# Mutating a nanobody against a DUF5050 protein

The starting design was a 118-residue nanobody (VHH) set against strands and loops of a DUF5050 domain-containing protein from Bacillota.

Target sequence: MEYGKVKNISFDKNILYIGDKNIVFEDEIFQVKIEDDKIYVLLDIKPKEKLTYDDCNNVFCYSGKGRKIWQIGVRPKGNPTVYTMINFDDKYLYANDFMGRRYYIDKNTGEIQGMMIAK

Starting nanobody: EVQLQASGGGLVQPGGSLRLSCAASGIVDNVRFTSWYRQAPGKQREVVATILKSGLTLYQDSVEGRFTISRDMAKNTVYLQMNSLKPEDTAVYFCNAVFRGFEPKEYWGQGTQVTVSS

All structures and binding effects here were computed predictions, not measurements. Numbering is sequential along each chain and follows no antibody scheme.

In CDR1, Arg32 lay against target Phe30, and Phe33 against target Thr84. In CDR2, Leu52 also met Phe30, Lys53 formed a salt bridge with target Glu28, and Ser54 hydrogen-bonded to target Asp44 and the backbone of Ile45. Leu56 rested on target Pro47, Leu51 and Val82, while binder Val47, Thr50, Leu58 and Gln60 covered the target's Phe98–Met99 loop. CDR3 lay near target Phe11, Phe30 and Gln31, with a backbone hydrogen bond from Gly101 to Phe30.

This design was the first baseline, meaning the best design so far, on which each variant was built and against which it was judged.

## 1. Leu52Phe and Phe102Ile

The binder was altered by Leu52Phe and Phe102Ile, and its predicted grip loosened. Residue 52 left target Phe30 for Val82 and Thr84. Phe102 had nestled among target Ile9, Phe11, Val32 and Ile34, but the smaller isoleucine made no lasting contact. Binder Gln60 also lost target Met99. Either mutation could have been responsible.

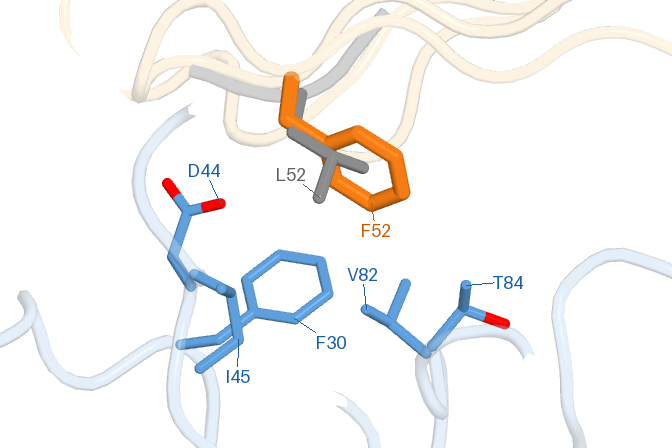
Leu52Phe near target Phe30, Val82 and Thr84, with the old side chain gray, the new one orange and target residues blue. Throughout, dashed lines are the polar contacts of just the one model drawn; the description keeps to bonds found in a majority of the models.

## 2. Lys53Glu and Phe102Val

Lys53Glu with Phe102Val left a much weaker predicted binder, which could not be placed reliably on the target. Glutamate would face target Glu28 with a like charge where lysine had formed a salt bridge, and valine would fill less of the hydrophobic patch under Phe102. Both were plausible costs.

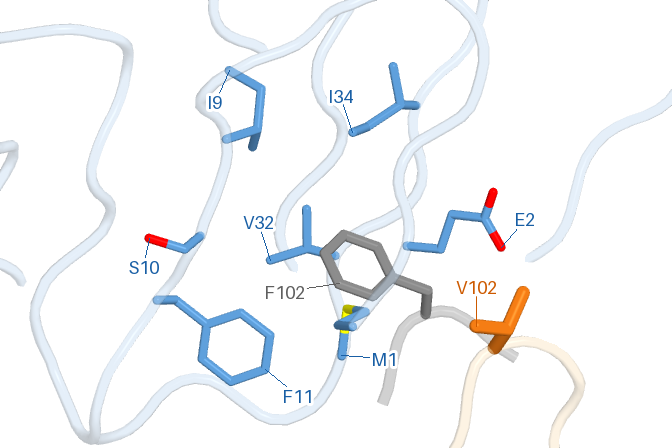
Phe102Val with target Ile9, Phe11, Val32 and Ile34.

## 3. Phe33Trp and Glu103Val

With Phe33Trp and Glu103Val, computed binding was greatly diminished. Tryptophan kept phenylalanine's contact with target Thr84 and added Met85, while CDR3 residue 103 had no regular partner before or after. The contacts did not explain the decline.

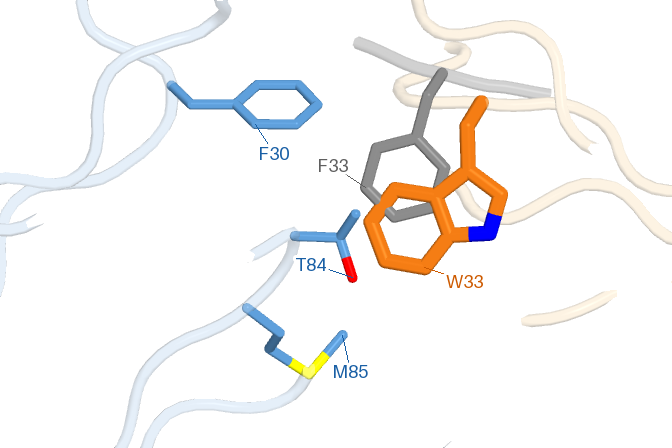
Phe33Trp beside target Phe30, Thr84 and Met85.

## 4. Leu52Phe and Leu56Gln

Leu52Phe and Leu56Gln altered CDR2, and the modelled grip loosened sharply, leaving no dependable pose. Polar glutamine probably suited target Pro47, Leu51 and Val82 less well than leucine had. However, Leu52Phe had also been part of variant 1 and may have contributed.

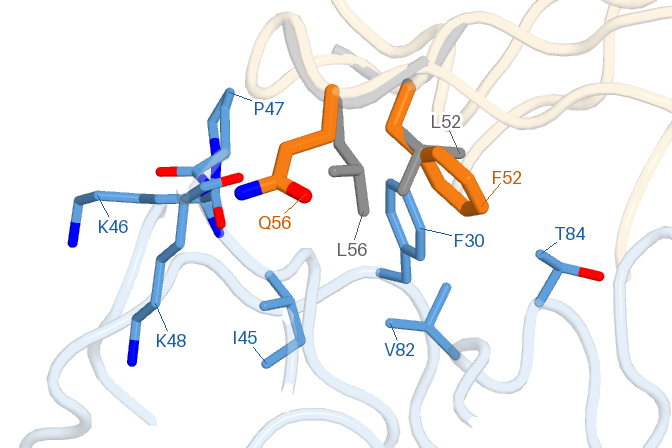
Leu52Phe and Leu56Gln laid onto the baseline pose, near target Phe30, Pro47 and Val82.

## 5. Arg32Trp and Leu58Tyr

Arg32Trp and Leu58Tyr made a far weaker binder in the prediction. Trp32 stayed on target Phe30 and reached Asp44. Tyr58 kept target Phe98, added Thr81 and Val82, and hydrogen-bonded to the Val82 backbone. Binder Arg100 also gained a salt bridge to target Glu28. These gains left the loss unexplained.

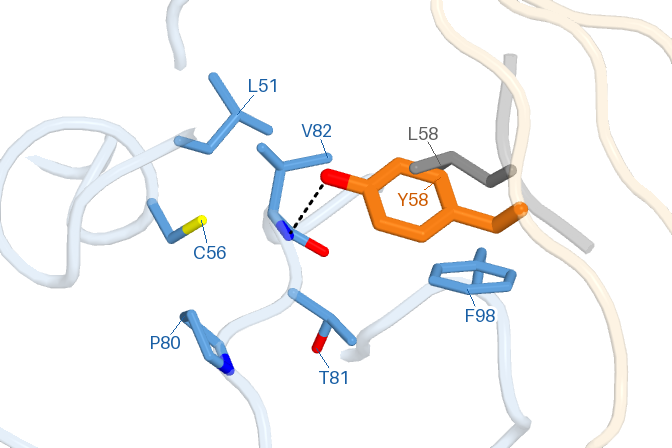
Leu58Tyr among target Thr81, Val82 and Phe98.

## 6. Phe102Tyr and Pro104Ala

With Phe102Tyr and Pro104Ala in CDR3, predicted binding was enhanced. Residue 102 gave up the hydrophobic patch around target Phe11, and its backbone hydrogen-bonded to target Lys33. Residue 104 moved from target Gln31 to Met85. The loop may have found a better resting place, though neither mutation could be credited alone. This variant became the baseline.

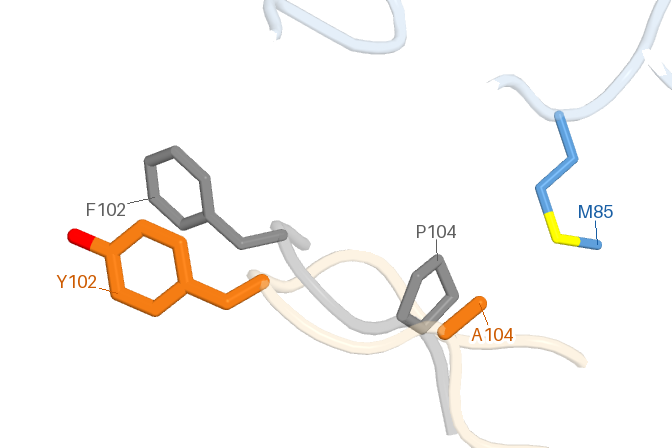
Phe102Tyr and Pro104Ala with target Met85, the old binder laid onto the new pose.

## 7. Arg32His and Ala104Pro

The binder next received Arg32His and Ala104Pro, and its computed grip tightened. Histidine kept arginine's contacts with target Phe30 and Gln31, though not the hydrogen bond Arg32 had by then formed with Gln31. The restored proline stayed on target Met85 and may have stiffened CDR3. The salt bridge from binder Lys53 to target Glu28 returned. Both mutations were carried forward.

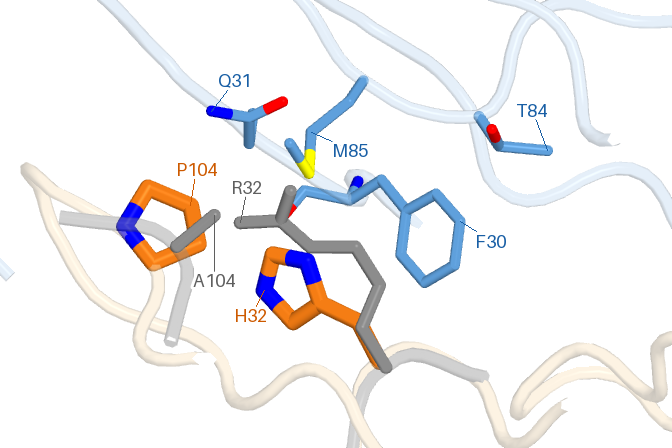
Arg32His and Ala104Pro with target Phe30, Gln31 and Met85.

## 8. Leu56Phe and Leu58Ala

Leu56Phe with Leu58Ala gave a much poorer predicted binder with no trustworthy pose. Leu56 had fitted among target Ile45, Pro47, Leu51 and Val82, where a rigid ring might not. Alanine would offer target Phe98 much less surface than Leu58 had.

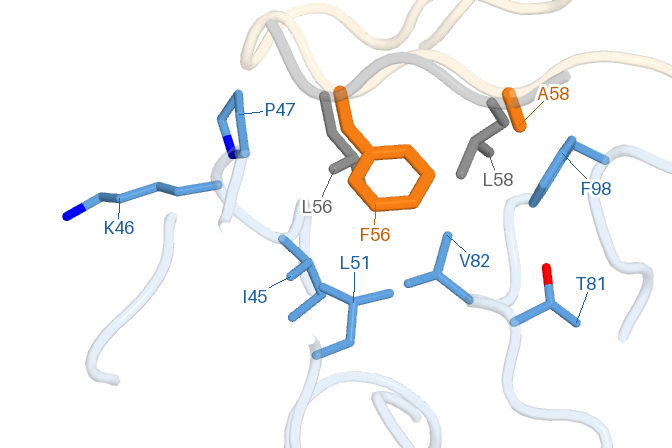
Leu56Phe and Leu58Ala near target Pro47, Leu51, Val82 and Phe98.

## 9. Val28Thr and His32Met

With Val28Thr and His32Met in CDR1, modelled binding improved. Neither residue at binder position 28 held a persistent contact. Methionine met target Phe30 and Gln31 as histidine had, so the contacts alone gave no explanation, although its flexible, nonpolar chain may have fitted the Phe30 ring better. This pair entered the baseline.

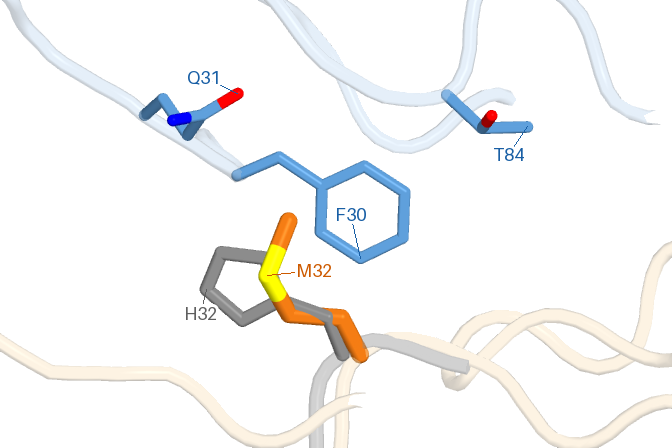
His32Met beside target Phe30 and Gln31.

## 10. Gly55Glu and Arg100Ser

The binder was altered by Gly55Glu and Arg100Ser, and its predicted grip stayed about as it was. CDR2 residue 55 only grazed target Pro47 in either form. Serine lost the hydrogen bond from Arg100 to the backbone of target Ile29, suggesting that this bond was dispensable. The baseline was kept.

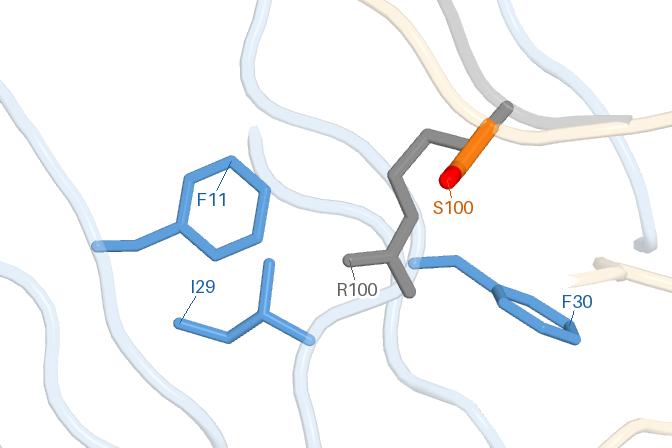
Arg100Ser near target Phe11, Ile29 and Phe30.

## 11. Thr50Asp and Leu58Pro

Thr50Asp and Leu58Pro left the binder far weaker in the model, without a credible pose. Both original residues had rested on target Phe98. Aspartate would put a charge beside that ring, and proline, which lacks a backbone NH, could distort the binder's strand.

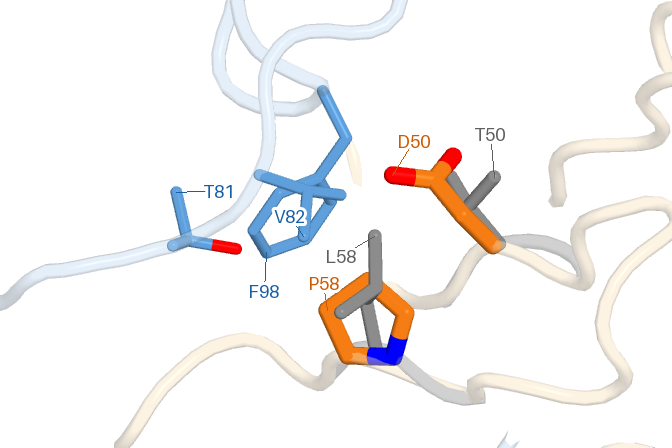
Thr50Asp and Leu58Pro laid onto the baseline pose, near target Thr81, Val82 and Phe98.

## 12. Thr28Val and Leu58Tyr

With Thr28Val and Leu58Tyr, expected binding fell steeply. Binder residue 28 remained out of steady contact. Tyr58 again reached beyond target Phe98 to Thr81 and Val82, with the same hydrogen bond. Binder Lys53 gained target Phe30, and binder Glu103 formed a salt bridge with target Lys33. The contacts did not explain the loss, but sharing Leu58Tyr with variant 5 made the tyrosine a suspect.

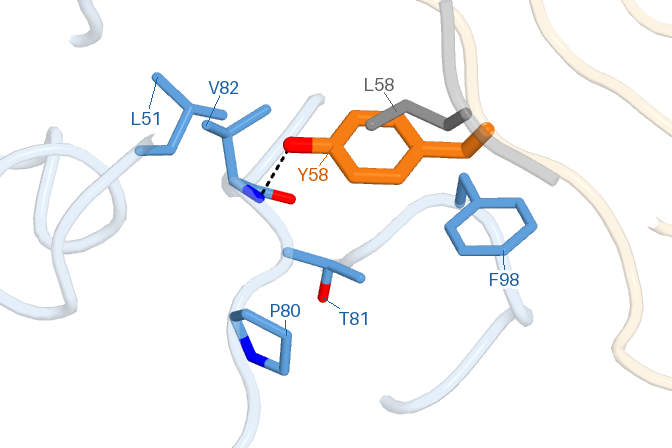
Leu58Tyr with target Leu51, Thr81, Val82 and Phe98.

## 13. Phe33Tyr and Leu52Ala

Phe33Tyr and Leu52Ala were introduced, and the computed grip loosened greatly. Alanine lost leucine's contact with target Phe30 and merely brushed Asp44. Residue 33 kept target Thr84 but traded Met85 for Phe30, perhaps leaning into the vacated space. The whole binder shifted, with Met32 losing target Gln31, Val47 losing target Met99 and Pro104 losing target Met85, while new contacts formed at target Phe30, Asp44 and Val82.

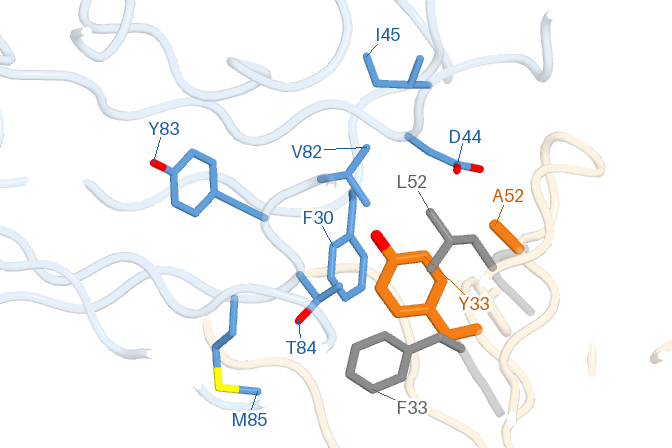
Phe33Tyr and Leu52Ala among target Phe30, Asp44, Thr84 and Met85.

## 14. Phe33Ile and Tyr59Asp

Phe33Ile with Tyr59Asp yielded a much weaker predicted binder. Ile33 also kept target Thr84 and exchanged Met85 for Phe30, while CDR2 residue 59 only skimmed target Phe98 before and after. Binder Met32 moved from target Gln31 to Asp44, and Pro104 again left target Met85. Binder Arg100 and Tyr102 gained target Glu28 and Phe11, respectively. The resemblance to variant 13 suggested that Phe33 helped position the neighboring loops.

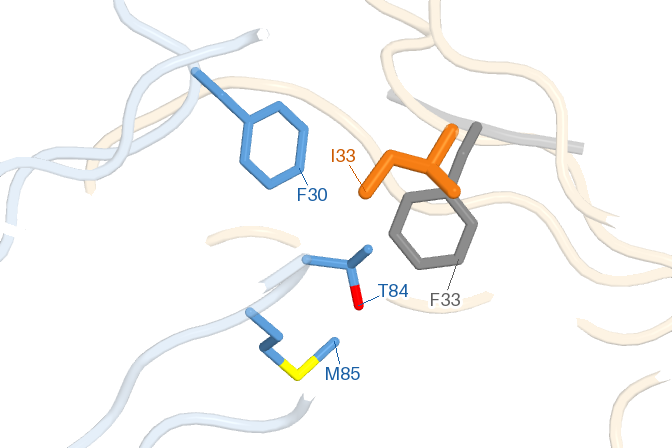
Phe33Ile beside target Phe30, Thr84 and Met85.

## 15. Ser54Tyr and Tyr102Phe

With Ser54Tyr and Tyr102Phe, modelled binding was strongly diminished. Tyr54 lay against target Glu28, Asp44 and Lys46 and hydrogen-bonded to Glu28, but serine's bonds to Asp44 and Ile45 disappeared. Tyr102 had hardly reached target Lys33, whereas phenylalanine returned to the patch around target Phe11. New salt bridges formed, but binder Met32, Phe33 and Leu56 lost target Gln31, Met85 and Val82, respectively. Losing the serine's bonds was a plausible cause, though the reversion may also have counted.

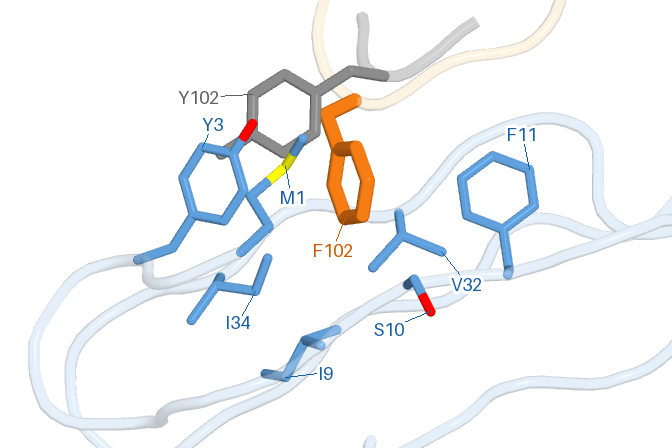
Tyr102Phe near target Ile9, Phe11, Val32 and Ile34, the old binder laid onto the new pose.

## 16. Leu56Tyr and Val98Ala

The binder was altered by Leu56Tyr and Val98Ala, and its predicted grip loosened severely, with no reliable pose. Val98 in CDR3 had made only a glancing contact with target Met85, whereas Leu56 had sat on target Pro47, Leu51 and Val82. As in variant 8, an aromatic ring may have fitted that site poorly.

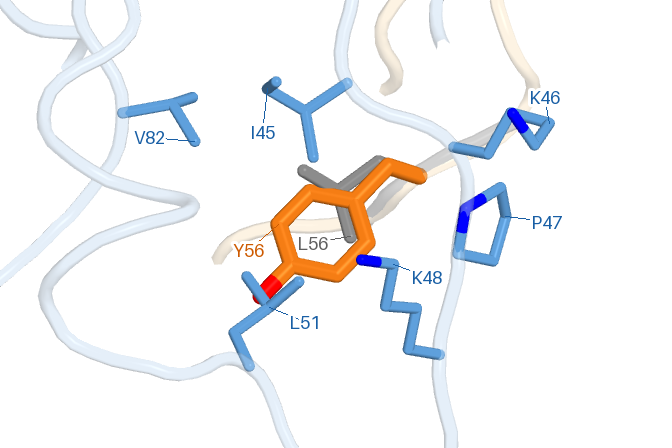
Leu56Tyr laid onto the baseline pose, near target Pro47, Leu51 and Val82.

## The resulting design

Variant 9 was the best overall. It differed from the start by Val28Thr, Arg32Met and Phe102Tyr, and was predicted to bind far better, with a confidently modelled interface.

Final sequence: EVQLQASGGGLVQPGGSLRLSCAASGITDNVMFTSWYRQAPGKQREVVATILKSGLTLYQDSVEGRFTISRDMAKNTVYLQMNSLKPEDTAVYFCNAVFRGYEPKEYWGQGTQVTVSS

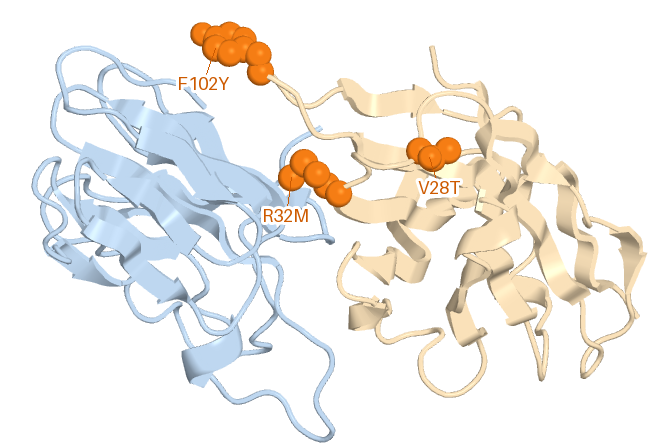
The final complex, with the target pale blue, the binder pale orange and side chains that differ from the start as orange spheres.

## What this target favored

The predictions favored medium-sized nonpolar side chains on the target's hydrophobic surfaces. Binder Leu56 covered target Pro47, Leu51 and Val82, binder Leu52 and Met32 met target Phe30, and binder Val47, Thr50 and Leu58 covered the target's Phe98–Met99 loop. Binder Phe33 and Pro104 shared target Met85, with Phe33 also on Thr84. The main polar anchor was the small Ser54, hydrogen-bonded to target Asp44 and the Ile45 backbone.

Tyrosine at binder position 102 was present in every improved design, despite touching the target little, so filling the patch around target Phe11 appeared unnecessary. Binder positions 55 and 100 tolerated the one pair of changes tried.

The predictions argued against aromatic rings at binder positions 52, 54, 56 and 58, shrinking Leu52 or Leu58, proline at 58, glutamine at 56, and replacing Phe33. They also disfavored acidic residues facing target Glu28 or Phe98. Because mutations came in pairs, each of these preferences remained an inference. Extra contacts often accompanied weaker predicted binding, so the predictions favored preserving this fit over enlarging side chains to touch more of the target.